Editing a minibinder against an ImmA/IrrE family metallo-endopeptidase

The target is an ImmA/IrrE family metallo-endopeptidase, or possibly one domain of it: MKIKILGTEYKIKHVKADEAKVEDADGYHEPYSKEIVLVDIPKSPETVANIEEYKKKVLRHEITHAFLHESGLAGNTEWARNEEIVDWIALQFPKLLDAFKETECI

The starting design is a minibinder of 79 residues: HKVLSKKDSASSKKTIALLKKALLLALKDKRDLIAEYESGEIKDKKEFELQLAINEAFIAFIRALLIANGGDPDFYKNQ

In silico complex, binder last:
């Protein structure tokens, strides 16, 4: 799948864990190759119900990194490199956006 | 005396400039995406709708960051 992020085309790839360049990661942003990589998660009975929502969150997390990189914010602010803030955006920004739209303040 | 929020550090002005540039790029990406779908370069309607939704989330995020930094989220509408 391809997506354009602030004028840069990114490829979204799915790889097996043994093909991943980052050890013990469920996904990563590769700024040199302009790639977002999602690492396959082994299916198990205890993970099946949550796996699709978790994968969506991993994707939003890596897209957020790519956006902050391409905007120049990651090179110019400390908060844009903070994993906790990036993860908060990945988890909560869609809900915050809905609240802004519903109240017509954006 | 009220404590006034000071938003005009050199860092804040640079952040606003980066956000304005990013917003113009995100808006261009939207126009290009729509043109690619209308031309048939993107044939799958569900793929187009997904990419458009992601792009509009970028636009909304940049506009929210402009507001948070004291920038004008509508600067591009007054040509």
């Amino acid at each position: 799948m391809k997506i354009k992020i602030l004028g840069t085309e990114y490829k979204i790839k799915h790889v097996k864990a043994d093909e991943a360049k980052v050890e013990d990661a469920d996904g990563y942003h590769e700024p040199y190759s302009k790639e977002i990589v999602l690492v396959d998660i082994p299916k198990s009975p205890e993970t099946v119900a949550n796996i699709e929502e978790y994968k969506k969150k991993v994707l939003r997390h890596e897209i957020t990194h790519a956006f902050l990189h391409e905007s120049g914010l990651a090179g110019n602010t400390e908060w844009a490199r903070n994993e906790e803030i990036v993860d908060w955006i990945a988890l909560q920004f869609p809900k915050l956006l809905d609240a802004f739209k519903e109240t017509e303040c954006i | 005396h009220k404590v006034l929020s000071k938003k005009d550090s050199a860092s804040s002005k640079k952040t606003i400039a980066l956000l304005k540039k990013a917003l113009l790029l995100a808006l261009k990406d939207k126009r290009d995406l729509i043109a690619e779908y209308e031309s048939g370069e993107i044939k799958d309607k569900k793929e187009f709708e997904l990419q458009l939704a992601i792009n509009e989330a970028f636009i909304a995020f940049i506009r929210a960051l402009l507001i948070a930094n004291g920038g004008d989220p509508d600067f591009y509408k007054n040509q």

The site includes the target's N-terminal strand, Met1 to Ile5, and the loop residues Leu6 and Gly7 that follow. It also takes in a hydrophobic, mostly helical surface around Phe67 and Phe93, and a stretch bearing Leu73, Asn76 and Trp79. The binder meets it with two helices. All structures and outcomes here come from computation, and none has been measured at the bench. Each step edits the best design so far, called the parent, and is compared with it.

Step 1 is L25W/D29W, in the binder's first helix. Leu25 rests on target Leu6, while Asp29 lies against target Lys4 and Leu6 and hydrogen-bonds to the backbone of Leu6 and Gly7. The variant is predicted to bind far worse. It has no reliable placement on the target, so its contacts cannot be read, but two bulky rings may overcrowd this loop.

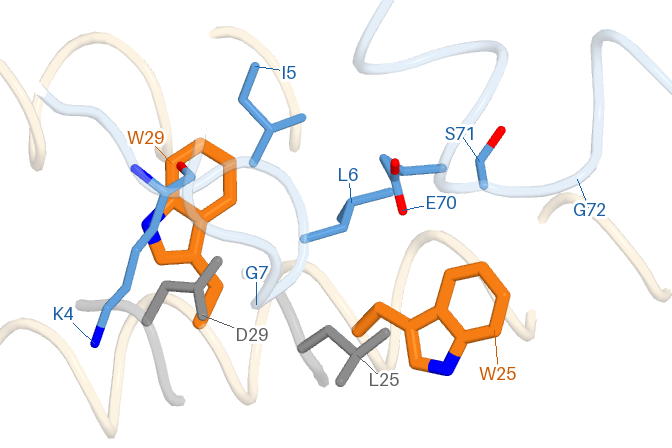
L25W and D29W near target Lys4 to Gly7 and Glu70 to Gly72, with old side chains gray, new ones orange and target residues blue. Here and below, any dashes link polar atoms that lie close in one sampled model; the text counts only contacts that most of the models share.

Step 2, L19I/D29I, changes binder Leu19, which touches target Leu73, along with the loop-binding Asp29. Predicted binding is far weaker, and the arrangement of the complex is uncertain. An isoleucine side chain cannot form hydrogen bonds, a plausible cost at position 29, though the edits are not tested apart.

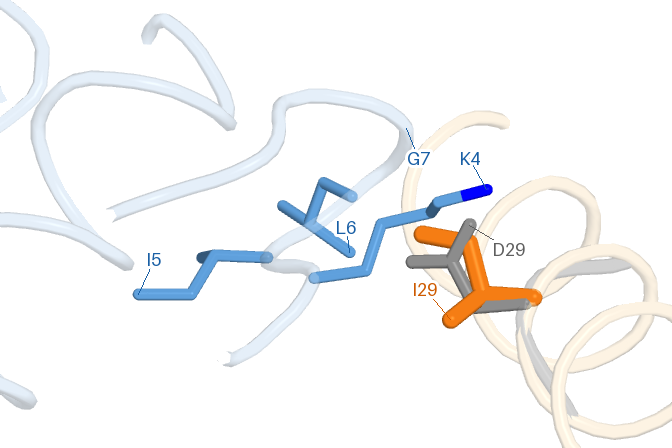
D29I beside target Lys4 to Gly7, with the variant laid onto the parent's pose.

Step 3 is K14R. Binder Lys14 leans on target Asn76 and hydrogen-bonds to it. Predicted binding is about the same, so the parent stays. Arginine keeps the positive charge and the contact with Asn76 but not the hydrogen bond, suggesting that this bond is dispensable.

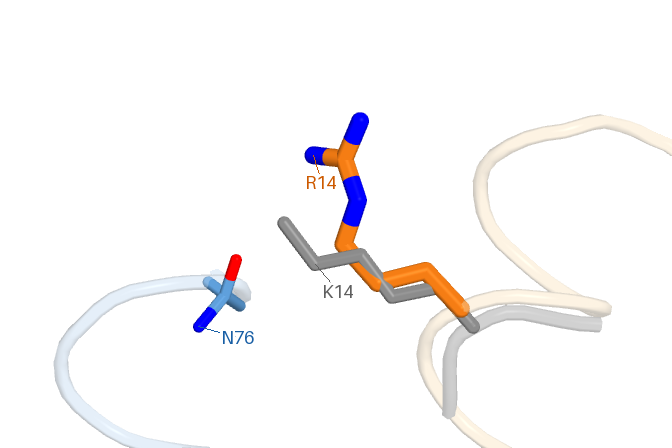
K14R next to target Asn76.

In step 4, D32E/A64V, binder Asp32 starts out in a salt bridge with target Lys4, and Ala64, in the second helix, has no consistent partner. The pair is predicted to improve binding, and the variant becomes the parent. Glu32 keeps the salt bridge, while Val64 reaches target Phe93, Phe100 and Ile106. A larger nonpolar side chain plausibly suits that patch, although neither edit can take sole credit.

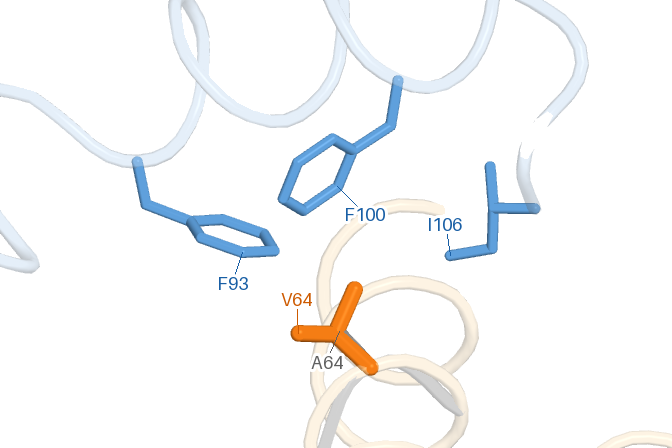
A64V with target Phe93, Phe100 and Ile106.

Step 5, D29N/F58I, alters the binder's Asp29 at the target loop and its Phe58, which sits against target Ile5, Ile63 and Phe67. This is a far poorer predicted binder, with no trustworthy bound structure. The loss of the negative charge, the aromatic ring or both could be responsible.

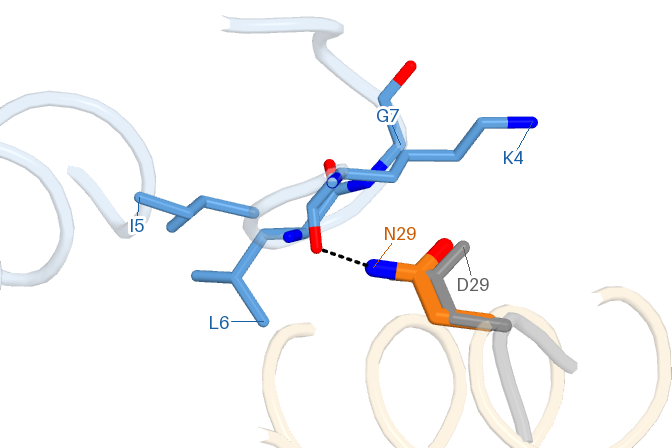
D29N beside target Lys4, Ile5, Leu6 and Gly7.

Step 6 is F58Y/F61E. Both binder rings touch target Phe67, and Phe61 also meets target Ile89 and Phe93. The edits are predicted to impair binding severely, and the binder cannot be placed with confidence. Burying a charged glutamate among hydrophobic residues is probably costly, and the tyrosine hydroxyl may add to the cost.

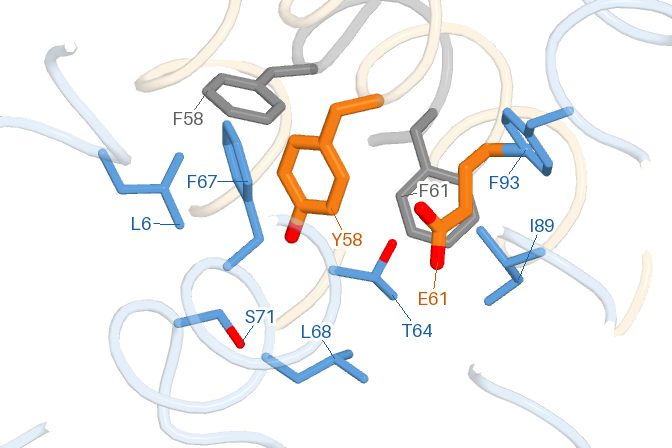
F58Y and F61E among target residues including Leu6, Phe67, Ile89 and Phe93.

Step 7, D29Q/A60L, replaces binder Asp29 at the loop and Ala60, which contacts target Leu97. Predicted binding is much weaker. Both side chains grow and might fit badly, but without a dependable complex the cause stays open.

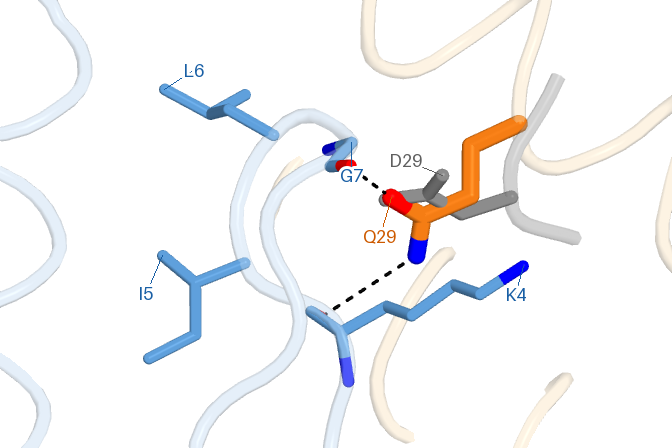
D29Q alongside target Lys4 to Gly7.

Step 8 is L18R, where the parent's leucine lies against target Gly72 and Asn76. The variant is predicted to bind worse. Arg18 touches Asn76 and hydrogen-bonds to it, but leaves Gly72, and binder Lys14 loses its own bond to Asn76. The edit seems to swap one polar contact for another while giving up packing.

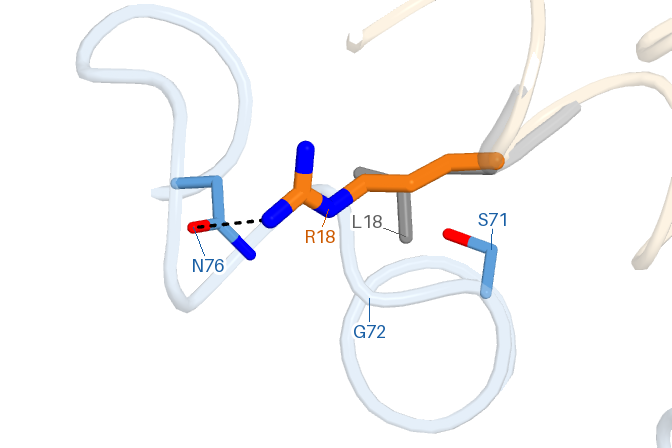
L18R with target Ser71, Gly72 and Asn76.

Step 9 makes F61L/N69F in the second helix. Phe61 contacts target Phe67, Ile89 and Phe93, whereas Asn69 has no lasting contact. The result is a better predicted binder and becomes the parent. Leu61 still meets Phe67 and Phe93, Phe69 settles against target Trp79, and binder Leu18 gains target Leu73. The new aromatic pairing may help, as may the smaller residue at 61.

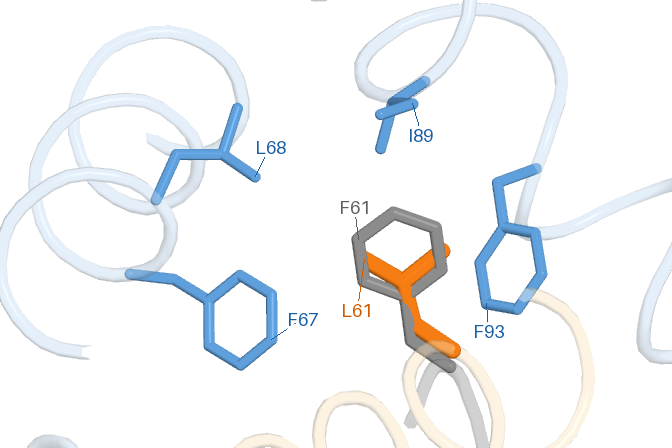
F61L among target Phe67, Leu68, Ile89 and Phe93.

Step 10 is E32D/A60M. Binder Glu32 pairs with target Lys4, and Ala60 touches target Leu97. Predicted binding is essentially unchanged, and neither edit is kept. Asp32 lacks the salt bridge, while Met60 spans target Leu97 and Ile106. A loss and a gain may cancel, or both may matter little.

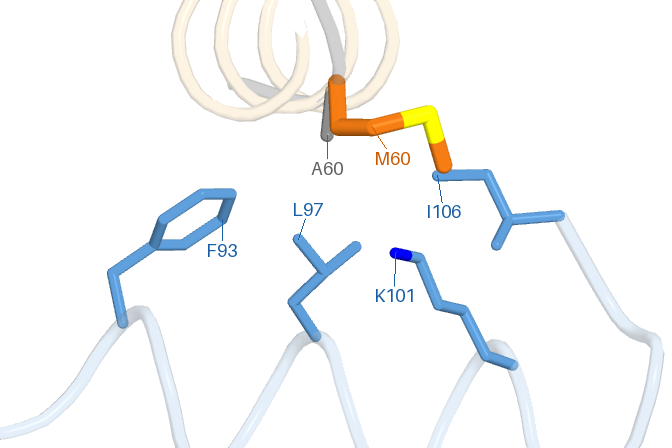
A60M with target Phe93, Leu97, Lys101 and Ile106.

Step 11, V3D/L61W, changes Val3, a binder loop residue with no steady partner, and Leu61, which lies on target Phe67 and Phe93. The pair is predicted to impair binding. Asp3 stays off the interface. Trp61 adds target Thr64, Leu68 and Ile89, but binder Ala60 loses target Leu97 and binder Val64 loses Phe93. The large ring may prop its neighbours away, so extra contacts at one position can mislead.

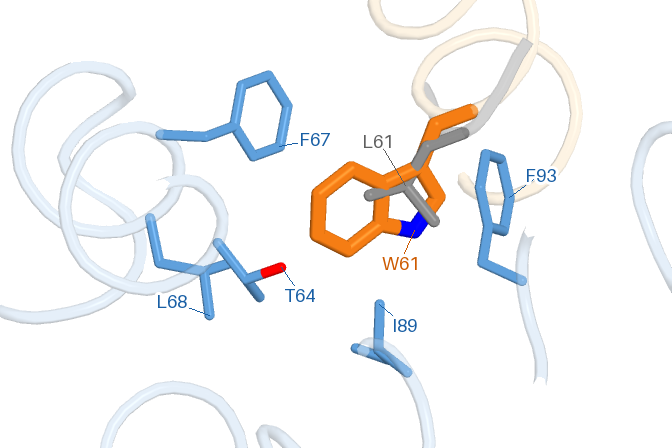
L61W among target Thr64, Phe67, Leu68, Ile89 and Phe93.

Step 12 is L4R/Q51M. The binder's Leu4 makes no regular contact, and its Gln51 hydrogen-bonds to the backbone of target Lys2. The variant is predicted to bind about as well as the parent, which stays. Arg4 finds no partner and Met51 only grazes Lys2, so that hydrogen bond appears to contribute little.

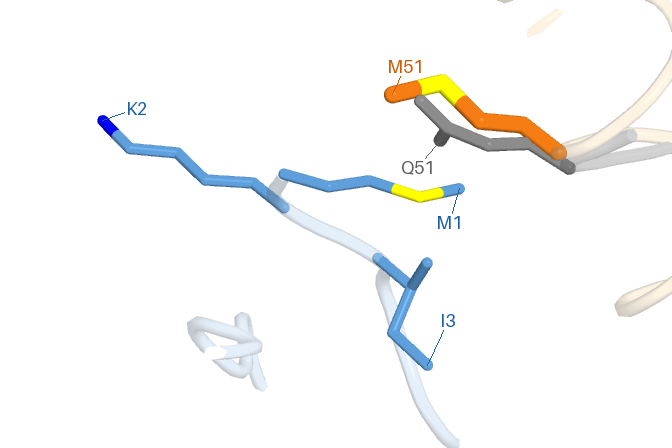
Q51M beside target Met1, Lys2 and Ile3.

Step 13, L25A, shortens a binder side chain that rests on target Leu6. Predicted binding holds about level, and the edit is not carried forward. Alanine still touches Leu6, which suggests that a small side chain is enough here.

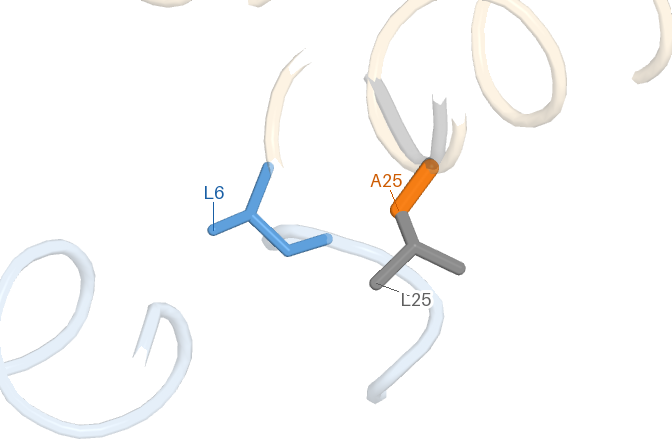
L25A next to target Leu6.

Step 14 combines D29Q/F58Y, at the binder's contacts with the target loop and with target Ile5, Ile63 and Phe67. The variant is predicted to bind far worse. Yet Gln29 hydrogen-bonds to the backbone of target Lys4, Leu6 and Gly7, Tyr58 keeps the old ring's partners, and binder Thr15 and Leu19 gain target Trp79 and Leu73, respectively. However, binder Leu25 leaves Leu6 and Glu32 loses its salt bridge. The longer glutamine may shift the first helix, or the hydroxyl may sit poorly in nonpolar surroundings.

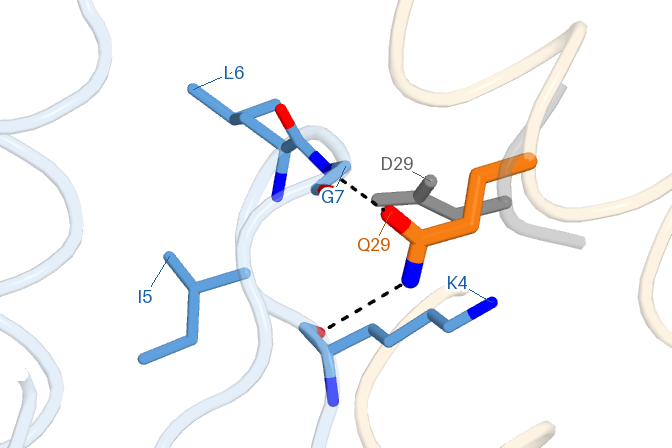
D29Q with target Lys4, Ile5, Leu6 and Gly7.

Step 15 is L18A/V64A. Binder Leu18 covers target Gly72, Leu73 and Asn76, and Val64 meets target Phe93 and Phe100. Predicted binding is much weaker. Ala18 retains only Leu73, Ala64 just brushes target Phe100 and Ile106, and binder Lys14 loses its bond to Asn76. The trimming probably leaves both patches underfilled.

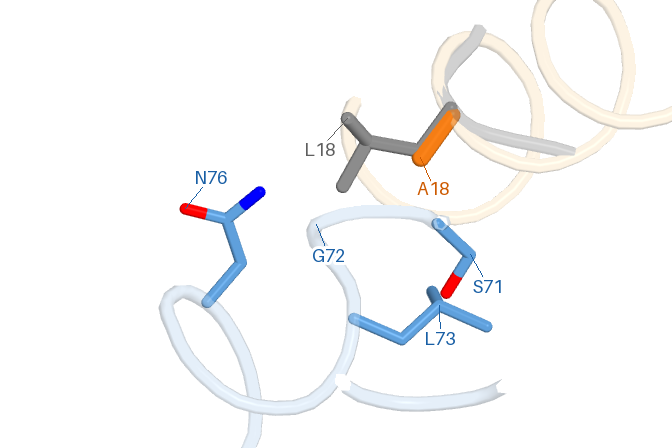
L18A with target Ser71, Gly72, Leu73 and Asn76.

Step 16 makes D29T alone, replacing the aspartate that bonds to the backbone of target Leu6 and Gly7. This is a poorer predicted binder. Thr29 touches target Lys4 and keeps the Gly7 bond but loses Leu6. Binder Ala22 moves from Leu6 to target Ser71, and binder Glu36 gains a salt bridge with Lys4. Aspartate's short, charged side chain probably suits the loop's backbone NH groups better than a hydroxyl does.

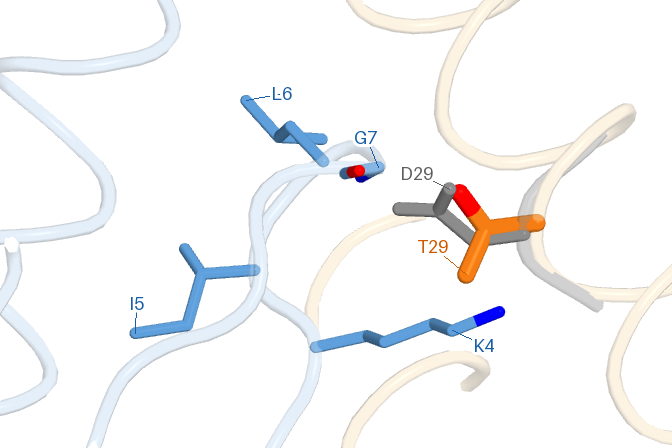
D29T beside target Lys4 to Gly7.

Step 17 is L18Y, at the binder leucine lying over target Gly72, Leu73 and Asn76. Predicted binding is stronger, and the variant becomes the parent. Tyr18 keeps those partners and adds a hydrogen bond to Asn76. Binder Lys14 now bonds to the backbone of Asn76 instead of its side chain, and binder Thr15 gains contact with Leu73 and a hydrogen bond to target Trp79. Unlike arginine, tyrosine supplies a polar group without sacrificing packing, which likely explains the difference.

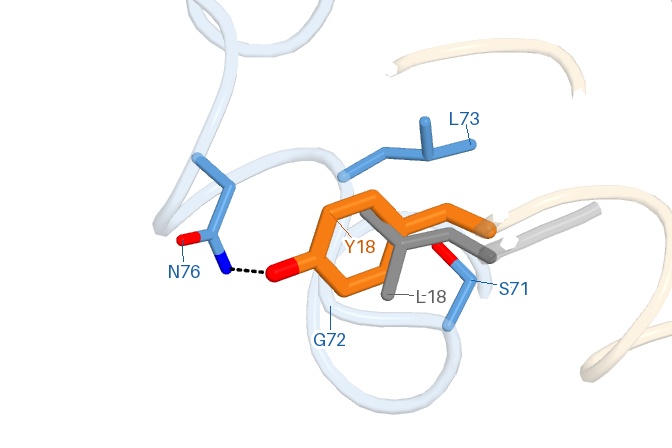
L18Y with target Ser71, Gly72, Leu73 and Asn76.

Step 18, L50S/F69N, changes binder Leu50, on target Met1, and Phe69, on target Trp79. The edits are predicted to impair binding greatly. Neither polar replacement holds a contact, and binder Thr15 loses both target Leu73 and Trp79, although binder Ile54 picks up target Ile3. Nonpolar contact at one or both ends of the second helix probably helps seat the binder.

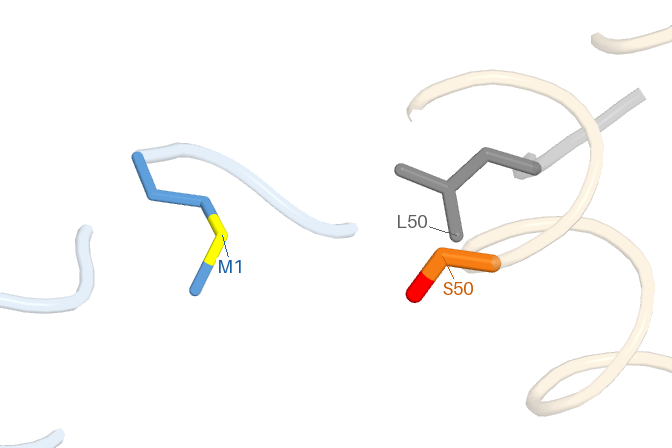
L50S next to target Met1.

The best design is the one from step 17, which carries L18Y/D32E/F61L/A64V/N69F. It is predicted to bind far better than the start, with a confidently modelled interface: HKVLSKKDSASSKKTIAYLKKALLLALKDKRELIAEYESGEIKDKKEFELQLAINEAFIALIRVLLIAFGGDPDFYKNQ

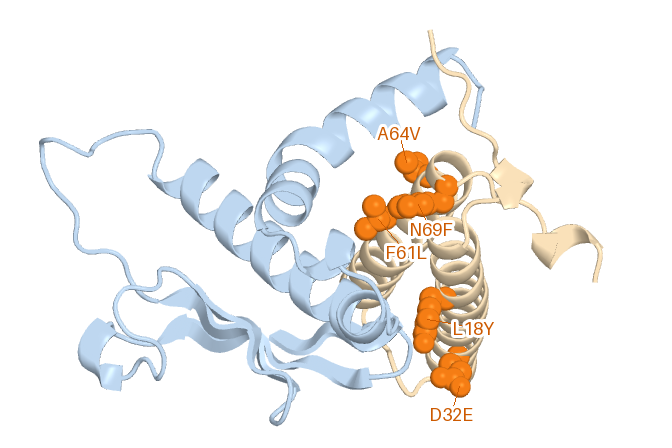
The whole final complex, with the target pale blue, the binder pale orange and side chains that differ from the start as orange spheres.

Against this target, the predictions favor a hydrophobic face on the binder's second helix: Phe58 and Leu61 around target Phe67, Val64 against target Phe93 and Phe100, Leu50 on target Met1 and Phe69 on target Trp79. These preferences come from paired edits, so their individual weights are uncertain. On the first helix, they favor Asp29 for the backbone of target Leu6 and Gly7, and Tyr18 for combined packing and hydrogen bonding at target Asn76. Binder positions 14, 25, 32, 51 and 60 each tolerate at least one alternative.

The predictions argue against replacing Asp29, since every variant lacking it fares worse, and against arginine at 18. They also disfavor designs that put a charge or a very large ring at 61, replace Phe58, trim 18 and 64 to alanine, or make 50 and 69 polar. An added contact looks most useful when the packing around it survives.